# Side-chain replacements in a minibinder against a Cytophagales response regulator

An exposed cysteine, set in a helix near the target's C-terminus, lay in the middle of the binding site. The target was a response regulator from Cytophagales, possibly a single domain of it, and the binder was a 64-residue miniprotein. All structures and binding changes described here were computed, and none was checked by measurement.

Target sequence: MPSSNRLLNSPSLQRKISVFIVDDDEDDRQFIHRAFQNVGAKHQIVQFEDGEQLMESLIGRSDSAEKIARCALIILDVNMHRMSGIEVLNAIKSNDLLKHIPTVMLSTSIEEDLVQTAYQMGANGYLQKPNLMDDYNHLVISMQACFLEVPSVRWSTLV

Starting binder: MKFRVRMKLPIRSAGGSSPSTILVDKEMTVEELVAFLREVAREQGWSPEEAREKFKGIQLLFVR

Predicted structure:
């Protein structure tokens, strides 16, 4: 994960993985967080109000390497007031320490040109924000399956 | 719930020694997506950690 193992001191990746939510709407952040809780996710959920807050957390701090190594997914709102989601995506994917982290865009509407731009910049997804909590649960399950945990649920039925 | 999903998967074919990328572009339910990814990981013999690394490059498209 990080290019250097100095800060991790080469123990196995035993630390809990995390998911970052970047969205300037507190209600939307809470819906996503609740969706992770509803589906029984054990990952740490860290919320940010904007891209500056995100970048300040990840860059130039004594714990930056550890935070980056543990972050398995960034869920990024497209329509934010100060720094648009596309601008934040560009900052993430232009940074050699961050560009490997899967980043999924969420938007209230789907515009084809913007979708194409996001994928050209390295986004791993571009999904429409749903209106219902059950649909948030399904959305989170899909991202979880792709980026967070191995789908090994069958082991739970082998007993 | 259904949504359109497009994926690029780095898989090794039965006769191939090196992985190739296949494109999957179809509508799936959440259950279908989970089952599909589980089956790919099983067929490829990926450990949980390997699967997460291999799936890092997947692009999900949800376009209306």
């Amino acid at each position: 994960m990080p290019s250097s193992n100095r800060l991790l001191n080469s123990p196995s990746l035993q630390r809990k993985i995390s998911v970052f939510i970047v969205d300037d709407d507190e209600d939307d952040r809470q819906f996503i967080h609740r969706a992770f809780q509803n589906v029984g996710a054990k990952h740490q959920i860290v919320q940010f109000e904007d891209g500056e807050q995100l970048m300040e957390s990840l860059i130039g701090r004594s714990d930056s390497a550890e935070k980056i190594a543990r972050c398995a997914l960034i869920i990024l709102d497209v329509n934010m007031h100060r720094m648009s989601g596309i601008e934040v995506l560009n900052a993430i994917k232009s940074n050699d320490l961050l560009k490997h982290i899967p980043t999924v865009m969420l938007s209230t509407s789907i515009e084809e040109d913007l979708v194409q731009t996001a994928y050209q910049m390295g986004a791993n997804g571009y999904l429409q924000k749903p209106n219902l909590m059950d649909d948030y649960n399904h959305l989170v399950i899909s991202m979880q399956a792709c980026f967070l945990e191995v789908p090994s649920v069958r082991w739970s039925t082998l007993v | 719930m259904k949504f359109r999903v497009r994926m690029k998967l780095p898989i090794r074919s039965a006769g191939g020694s090196s992985p190739s990328t296949i494109l999957v572009d179809k509508e799936m339910t959440v259950e279908e997506l989970v089952a599909f990814l589980r089956e790919v990981a099983r067929e490829q013999g990926w450990s949980p950690e390997e699967a997460r690394e291999k799936f890092k490059g997947i692009q999900l498209l949800f376009v209306r």

The binder's first helix lay against the target helix carrying that cysteine, Cys146, while its third strand ran alongside target Tyr126. Each mutant was made from, and compared with, the best binder so far, called the working design.

## Phe3 to Val

Predicted engagement of the target by the Phe3 to Val mutant persisted essentially unchanged. In the first strand, Phe3 had rested on target Ser142, whereas valine only grazed target Leu127. New contacts from the binder's first helix to target Trp155 may have compensated. Phe3 stayed.

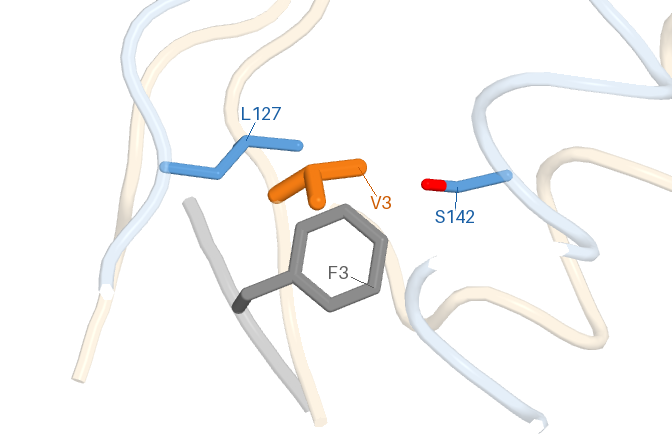
Phe3 to Val near target Leu127 and Ser142, with the old side chain gray, the new one orange and target residues blue. Here and below, any dashes link polar atoms that lie close in one sampled model; the discussion ignores those that don't recur across predictions.

## Leu61 to Val

The binder was changed by Leu61 to Val, and binding was predicted to suffer. Leu61, in the third strand, had packed against target Tyr119. The mutant could not be placed reliably, but the shorter valine may have failed to reach the ring. Leucine was retained.

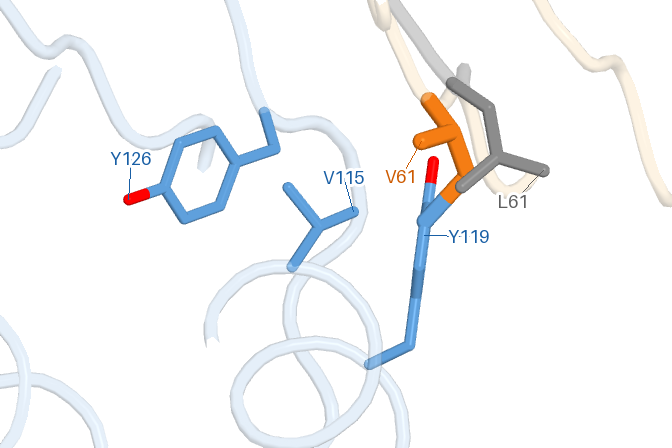
Leu61 to Val beside target Val115, Tyr119 and Tyr126.

## Arg52 to Lys and Leu61 to Asn

Arg52 to Lys and Leu61 to Asn, applied together, yielded a looser binder in the prediction. Arg52, in the second helix, had lain against target Phe147 and Leu148, and Leu61 against target Tyr119. With no dependable model of the complex, the loss could not be assigned to either replacement. Both were dropped.

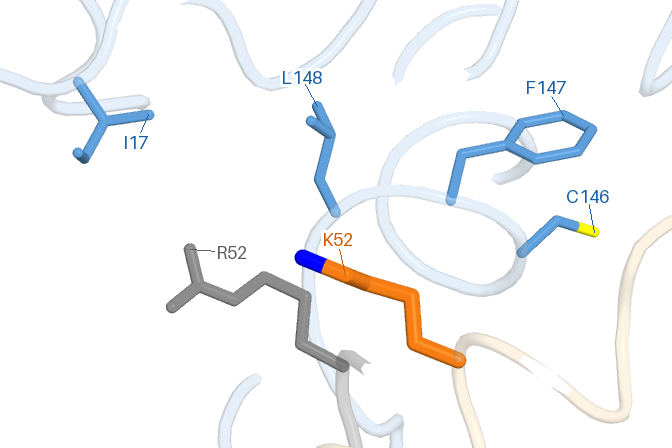
Arg52 to Lys near target Ile17, Cys146, Phe147 and Leu148.

## Leu37 to Tyr

As for Leu37 to Tyr, the binder ended up with far worse predicted binding. From the first helix, Leu37 had covered target Ala145 and Cys146. The mutant's placement was uncertain, though a bulky ring with a polar tip plausibly fitted poorly against these small residues. Leu37 remained.

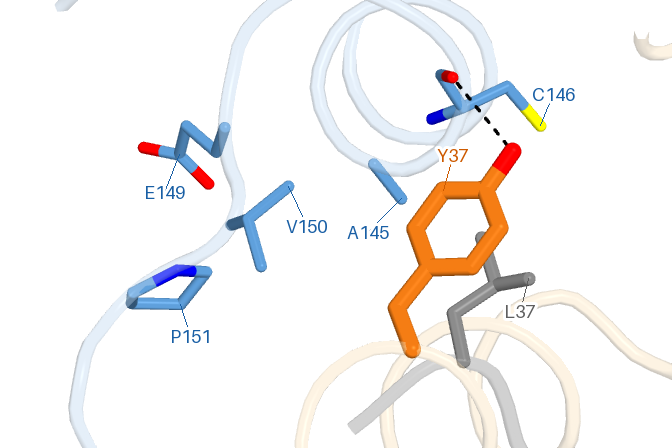
Leu37 to Tyr among target Ala145, Cys146, Glu149, Val150 and Pro151.

## Arg38 to Ser and Pro48 to Lys

Arg38 to Ser with Pro48 to Lys was predicted to give a better binder. Arg38, in the first helix, had hydrogen-bonded to the backbone of target Pro151 but sat near the like charge of target Arg154. Serine removed that charge and brushed target Val150 and Pro151. In the second helix, Pro48 had lacked a steady partner, while lysine formed a salt bridge with target Glu149. Either electrostatic change could have helped, and both entered the working design.

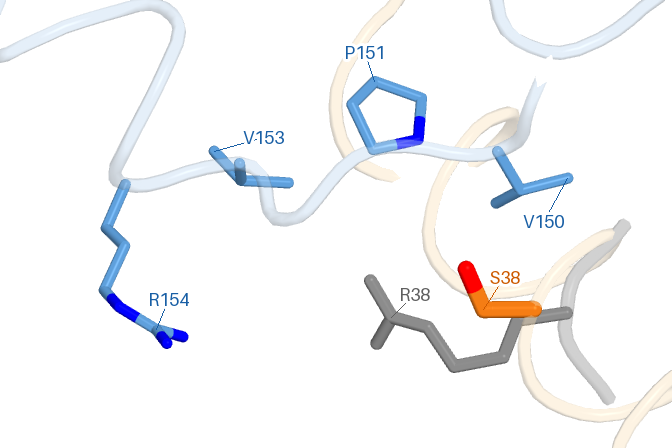
Arg38 to Ser near target Val150, Pro151, Val153 and Arg154.

## Glu31 to Phe

Modelled engagement by the Glu31 to Phe mutant waned. Glu31, in the first helix, had made no consistent contact, and phenylalanine packed against target Trp155. Such aromatic pairing is often favorable, so the contacts did not explain the loss. Glutamate was kept.

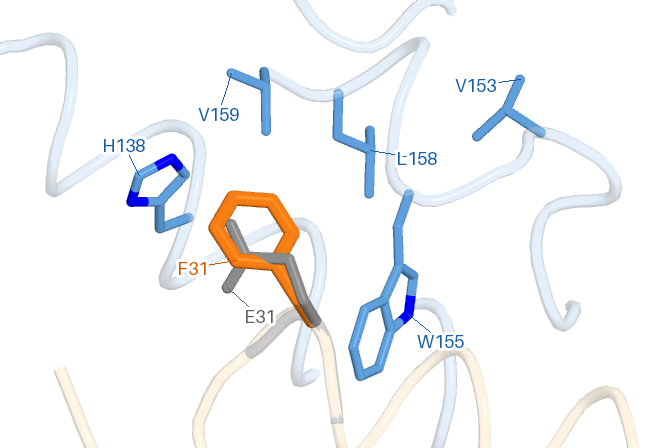
Glu31 to Phe near target His138, Val153, Trp155, Leu158 and Val159.

## Leu60 to Phe

Changing Leu60 to Phe brought a large predicted impairment. In the third strand, Leu60 had packed on target Cys146 and made backbone hydrogen bonds to target Tyr119 and Asn124. Phenylalanine preserved these and reached target Phe147, while binder Lys56 lost target His100. The larger ring may have strained a close fit, and it was rejected.

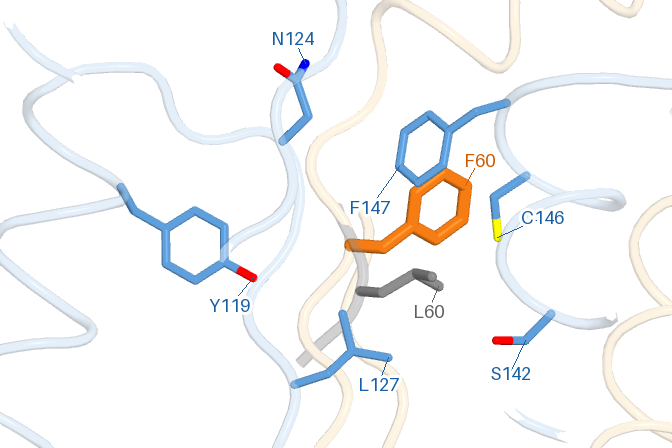
Leu60 to Phe among target Tyr119, Asn124, Leu127, Ser142, Cys146 and Phe147.

## Leu60 to Val

Leu60 to Val yielded a much looser binder in the model, with no trustworthy placement to show whether leucine's hydrogen bonds or Cys146 contact survived. Since both a larger and a smaller hydrophobic residue fared badly, this spot probably required leucine's particular shape. Leu60 stayed.

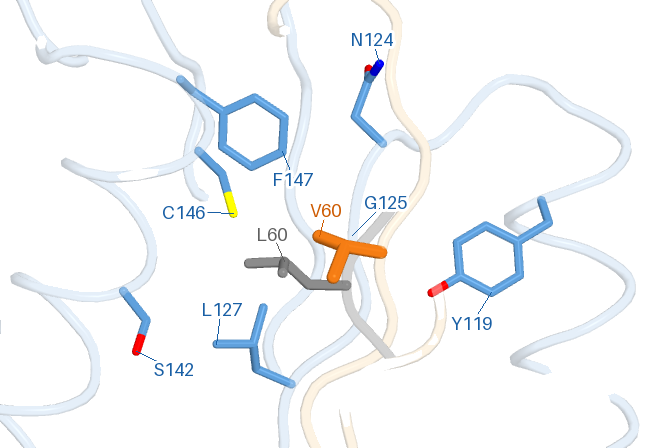
Leu60 to Val among target Tyr119, Asn124, Gly125, Leu127, Ser142, Cys146 and Phe147.

## Leu33 to Asn

With Leu33 to Asn, the binder was expected to bind worse. This first-helix leucine had packed against target Ser142 and Cys146, whereas asparagine only hydrogen-bonded to Ser142. The bond apparently did not repay the lost nonpolar packing and the cost of taking an amide out of water. Leucine was retained.

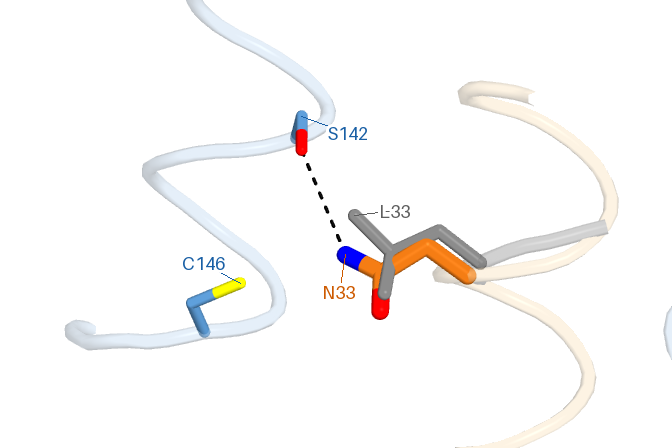
Leu33 to Asn beside target Ser142 and Cys146.

## Met1 to Tyr

Met1 to Tyr was predicted to be on par with the working design. The N-terminal methionine had touched target Asp135 and Leu139, and tyrosine kept only Leu139. Binder Leu60 added a backbone hydrogen bond to target Tyr126. The chain end seemed tolerant, and Met1 remained.

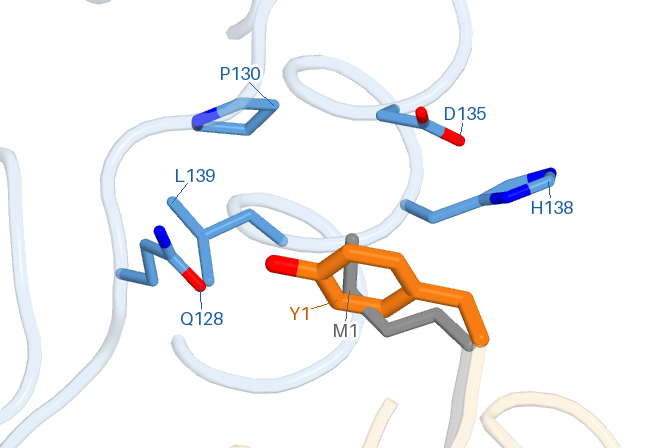
Met1 to Tyr near target Gln128, Pro130, Asp135, His138 and Leu139.

## Val30 to Ala

Computed engagement by the Val30 to Ala mutant intensified. Val30, in the first helix, had rested on target Ile141. Alanine instead met target His138 and Trp155, and binder Val34 took over the Ile141 contact. The smaller side chain probably let the helix settle more snugly, and Ala30 joined the working design.

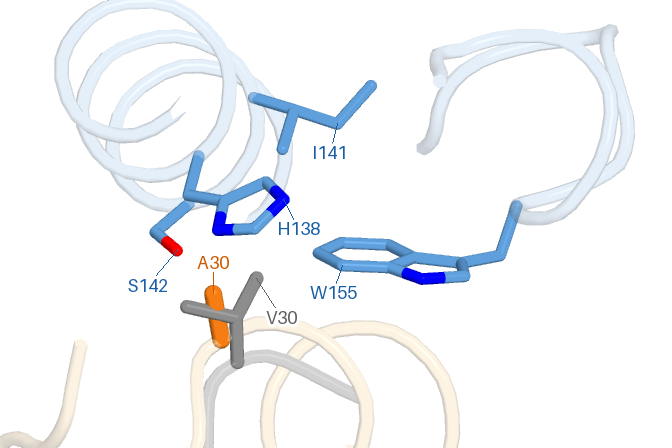
Val30 to Ala among target His138, Ile141, Ser142 and Trp155.

## Arg52 to Lys

The binder was changed by Arg52 to Lys alone, and severe impairment was predicted. Arginine had packed on target Phe147 and Leu148 and hydrogen-bonded to the Leu148 backbone. Lysine made only glancing contacts, and binder Ile58 lost its backbone bond to target Asn124. Both residues are positive, so arginine's reach and flat, hydrogen-bonding guanidinium group likely made the difference. Arg52 stayed.

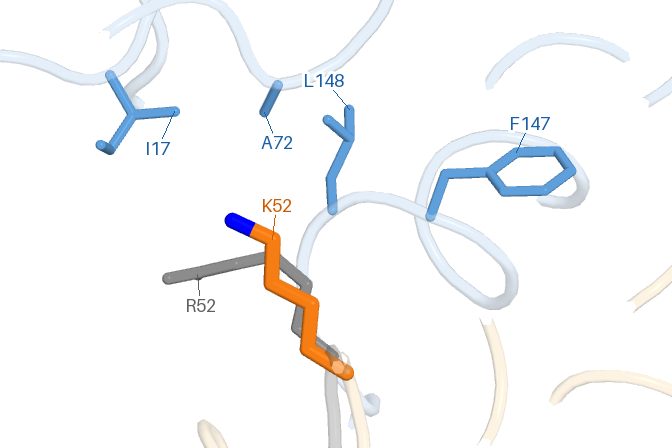
Arg52 to Lys near target Ile17, Ala72, Phe147 and Leu148.

## Glu31 to Gln

Glu31 to Gln yielded a binder computed to be roughly equivalent to the working design. Glutamate by then lay against target Trp155, while glutamine found no steady partner. Neither that contact nor the charge appeared essential. Glu31 was left in place.

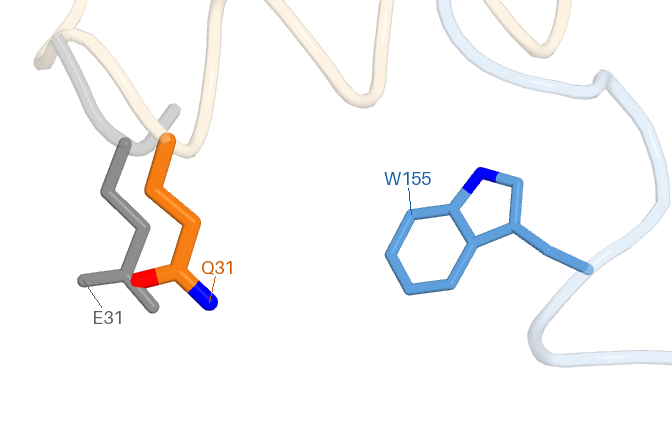
Glu31 to Gln beside target Trp155.

## Ala30 to Val and Gln59 to Leu

As for Ala30 to Val with Gln59 to Leu, predicted binding ended up far worse. Valine kept target His138 but exchanged Trp155 for Ile141, which binder Val34 no longer touched. In the third strand, Leu59 packed on target Tyr119 as glutamine had. Undoing the earlier alanine replacement probably contributed, but the share of Leu59 was unknown. Neither was kept.

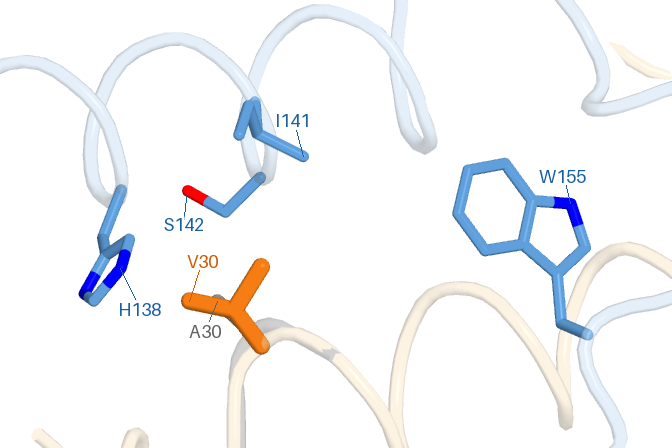
Ala30 to Val among target His138, Ile141, Ser142 and Trp155.

## Phe62 to Gln

Phe62 to Gln was predicted to improve on the working design. Just past the third strand, phenylalanine had packed against target Ile110 and Gln128. Glutamine kept the Ile110 contact and hydrogen-bonded to the Gln128 backbone, which a phenyl ring cannot do. That bond plausibly explained the gain, and Gln62 was carried forward.

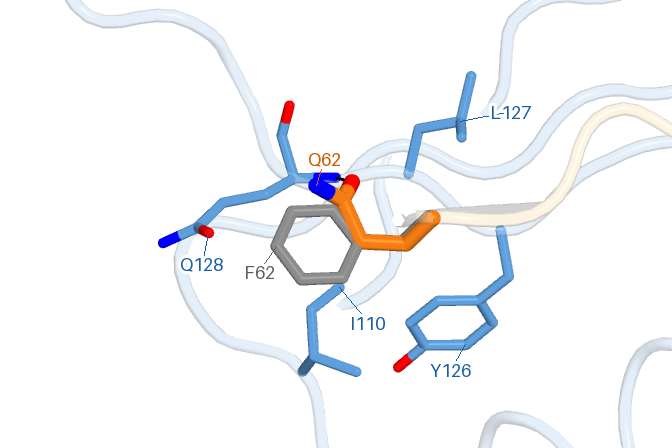
Phe62 to Gln near target Ile110, Tyr126, Leu127 and Gln128.

## Ile58 to Thr

Predicted engagement by the Ile58 to Thr mutant held about level. In the loop before the third strand, both residues packed on target Cys146 and Phe147 and made a backbone hydrogen bond to target Asn124. Threonine's similar branching probably sufficed. Ile58 remained.

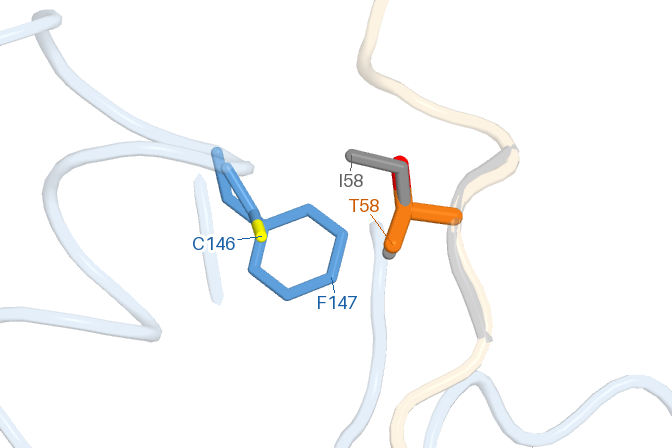
Ile58 to Thr beside target Cys146 and Phe147.

## Val30 to Ala, Arg38 to Ser, Pro48 to Lys and Phe62 to Gln combined

The best design carried these four replacements and was predicted to bind far better than the starting binder, with a confidently modelled interface.

Final binder: MKFRVRMKLPIRSAGGSSPSTILVDKEMTAEELVAFLSEVAREQGWSKEEAREKFKGIQLLQVR

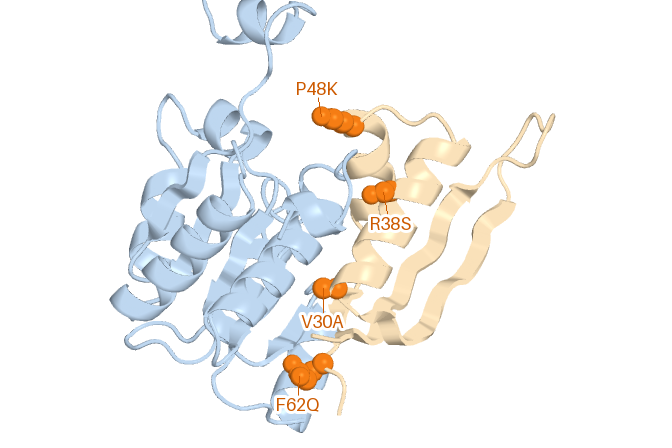
The final complex, with the target pale blue, the binder pale orange and side chains that differ from the start as orange spheres.

The predictions favored leucine at binder positions 33, 37 and 60, around target Cys146, and at 61 against target Tyr119. Backbone hydrogen bonds from binder residues 56, 58 and 60 to target Asn124 accompanied this nonpolar core. Position 30 did best with a small alanine facing target His138 and Trp155.

Around the core, the models preferred arginine at 52 against target Phe147 and Leu148, and glutamine at 62 bonded to the target's Gln128 backbone. Serine at 38, which in the final model bonded to the backbone of target Pro151, was favored jointly with lysine at 48 opposite target Glu149. Binder positions 1, 3 and 58 each tolerated the one alternative tried, and 31 accepted glutamine.

The predictions argued against the aromatic rings tried at 31, 37 and 60, valine at 60 or 61, asparagine at 33, and lysine at 52.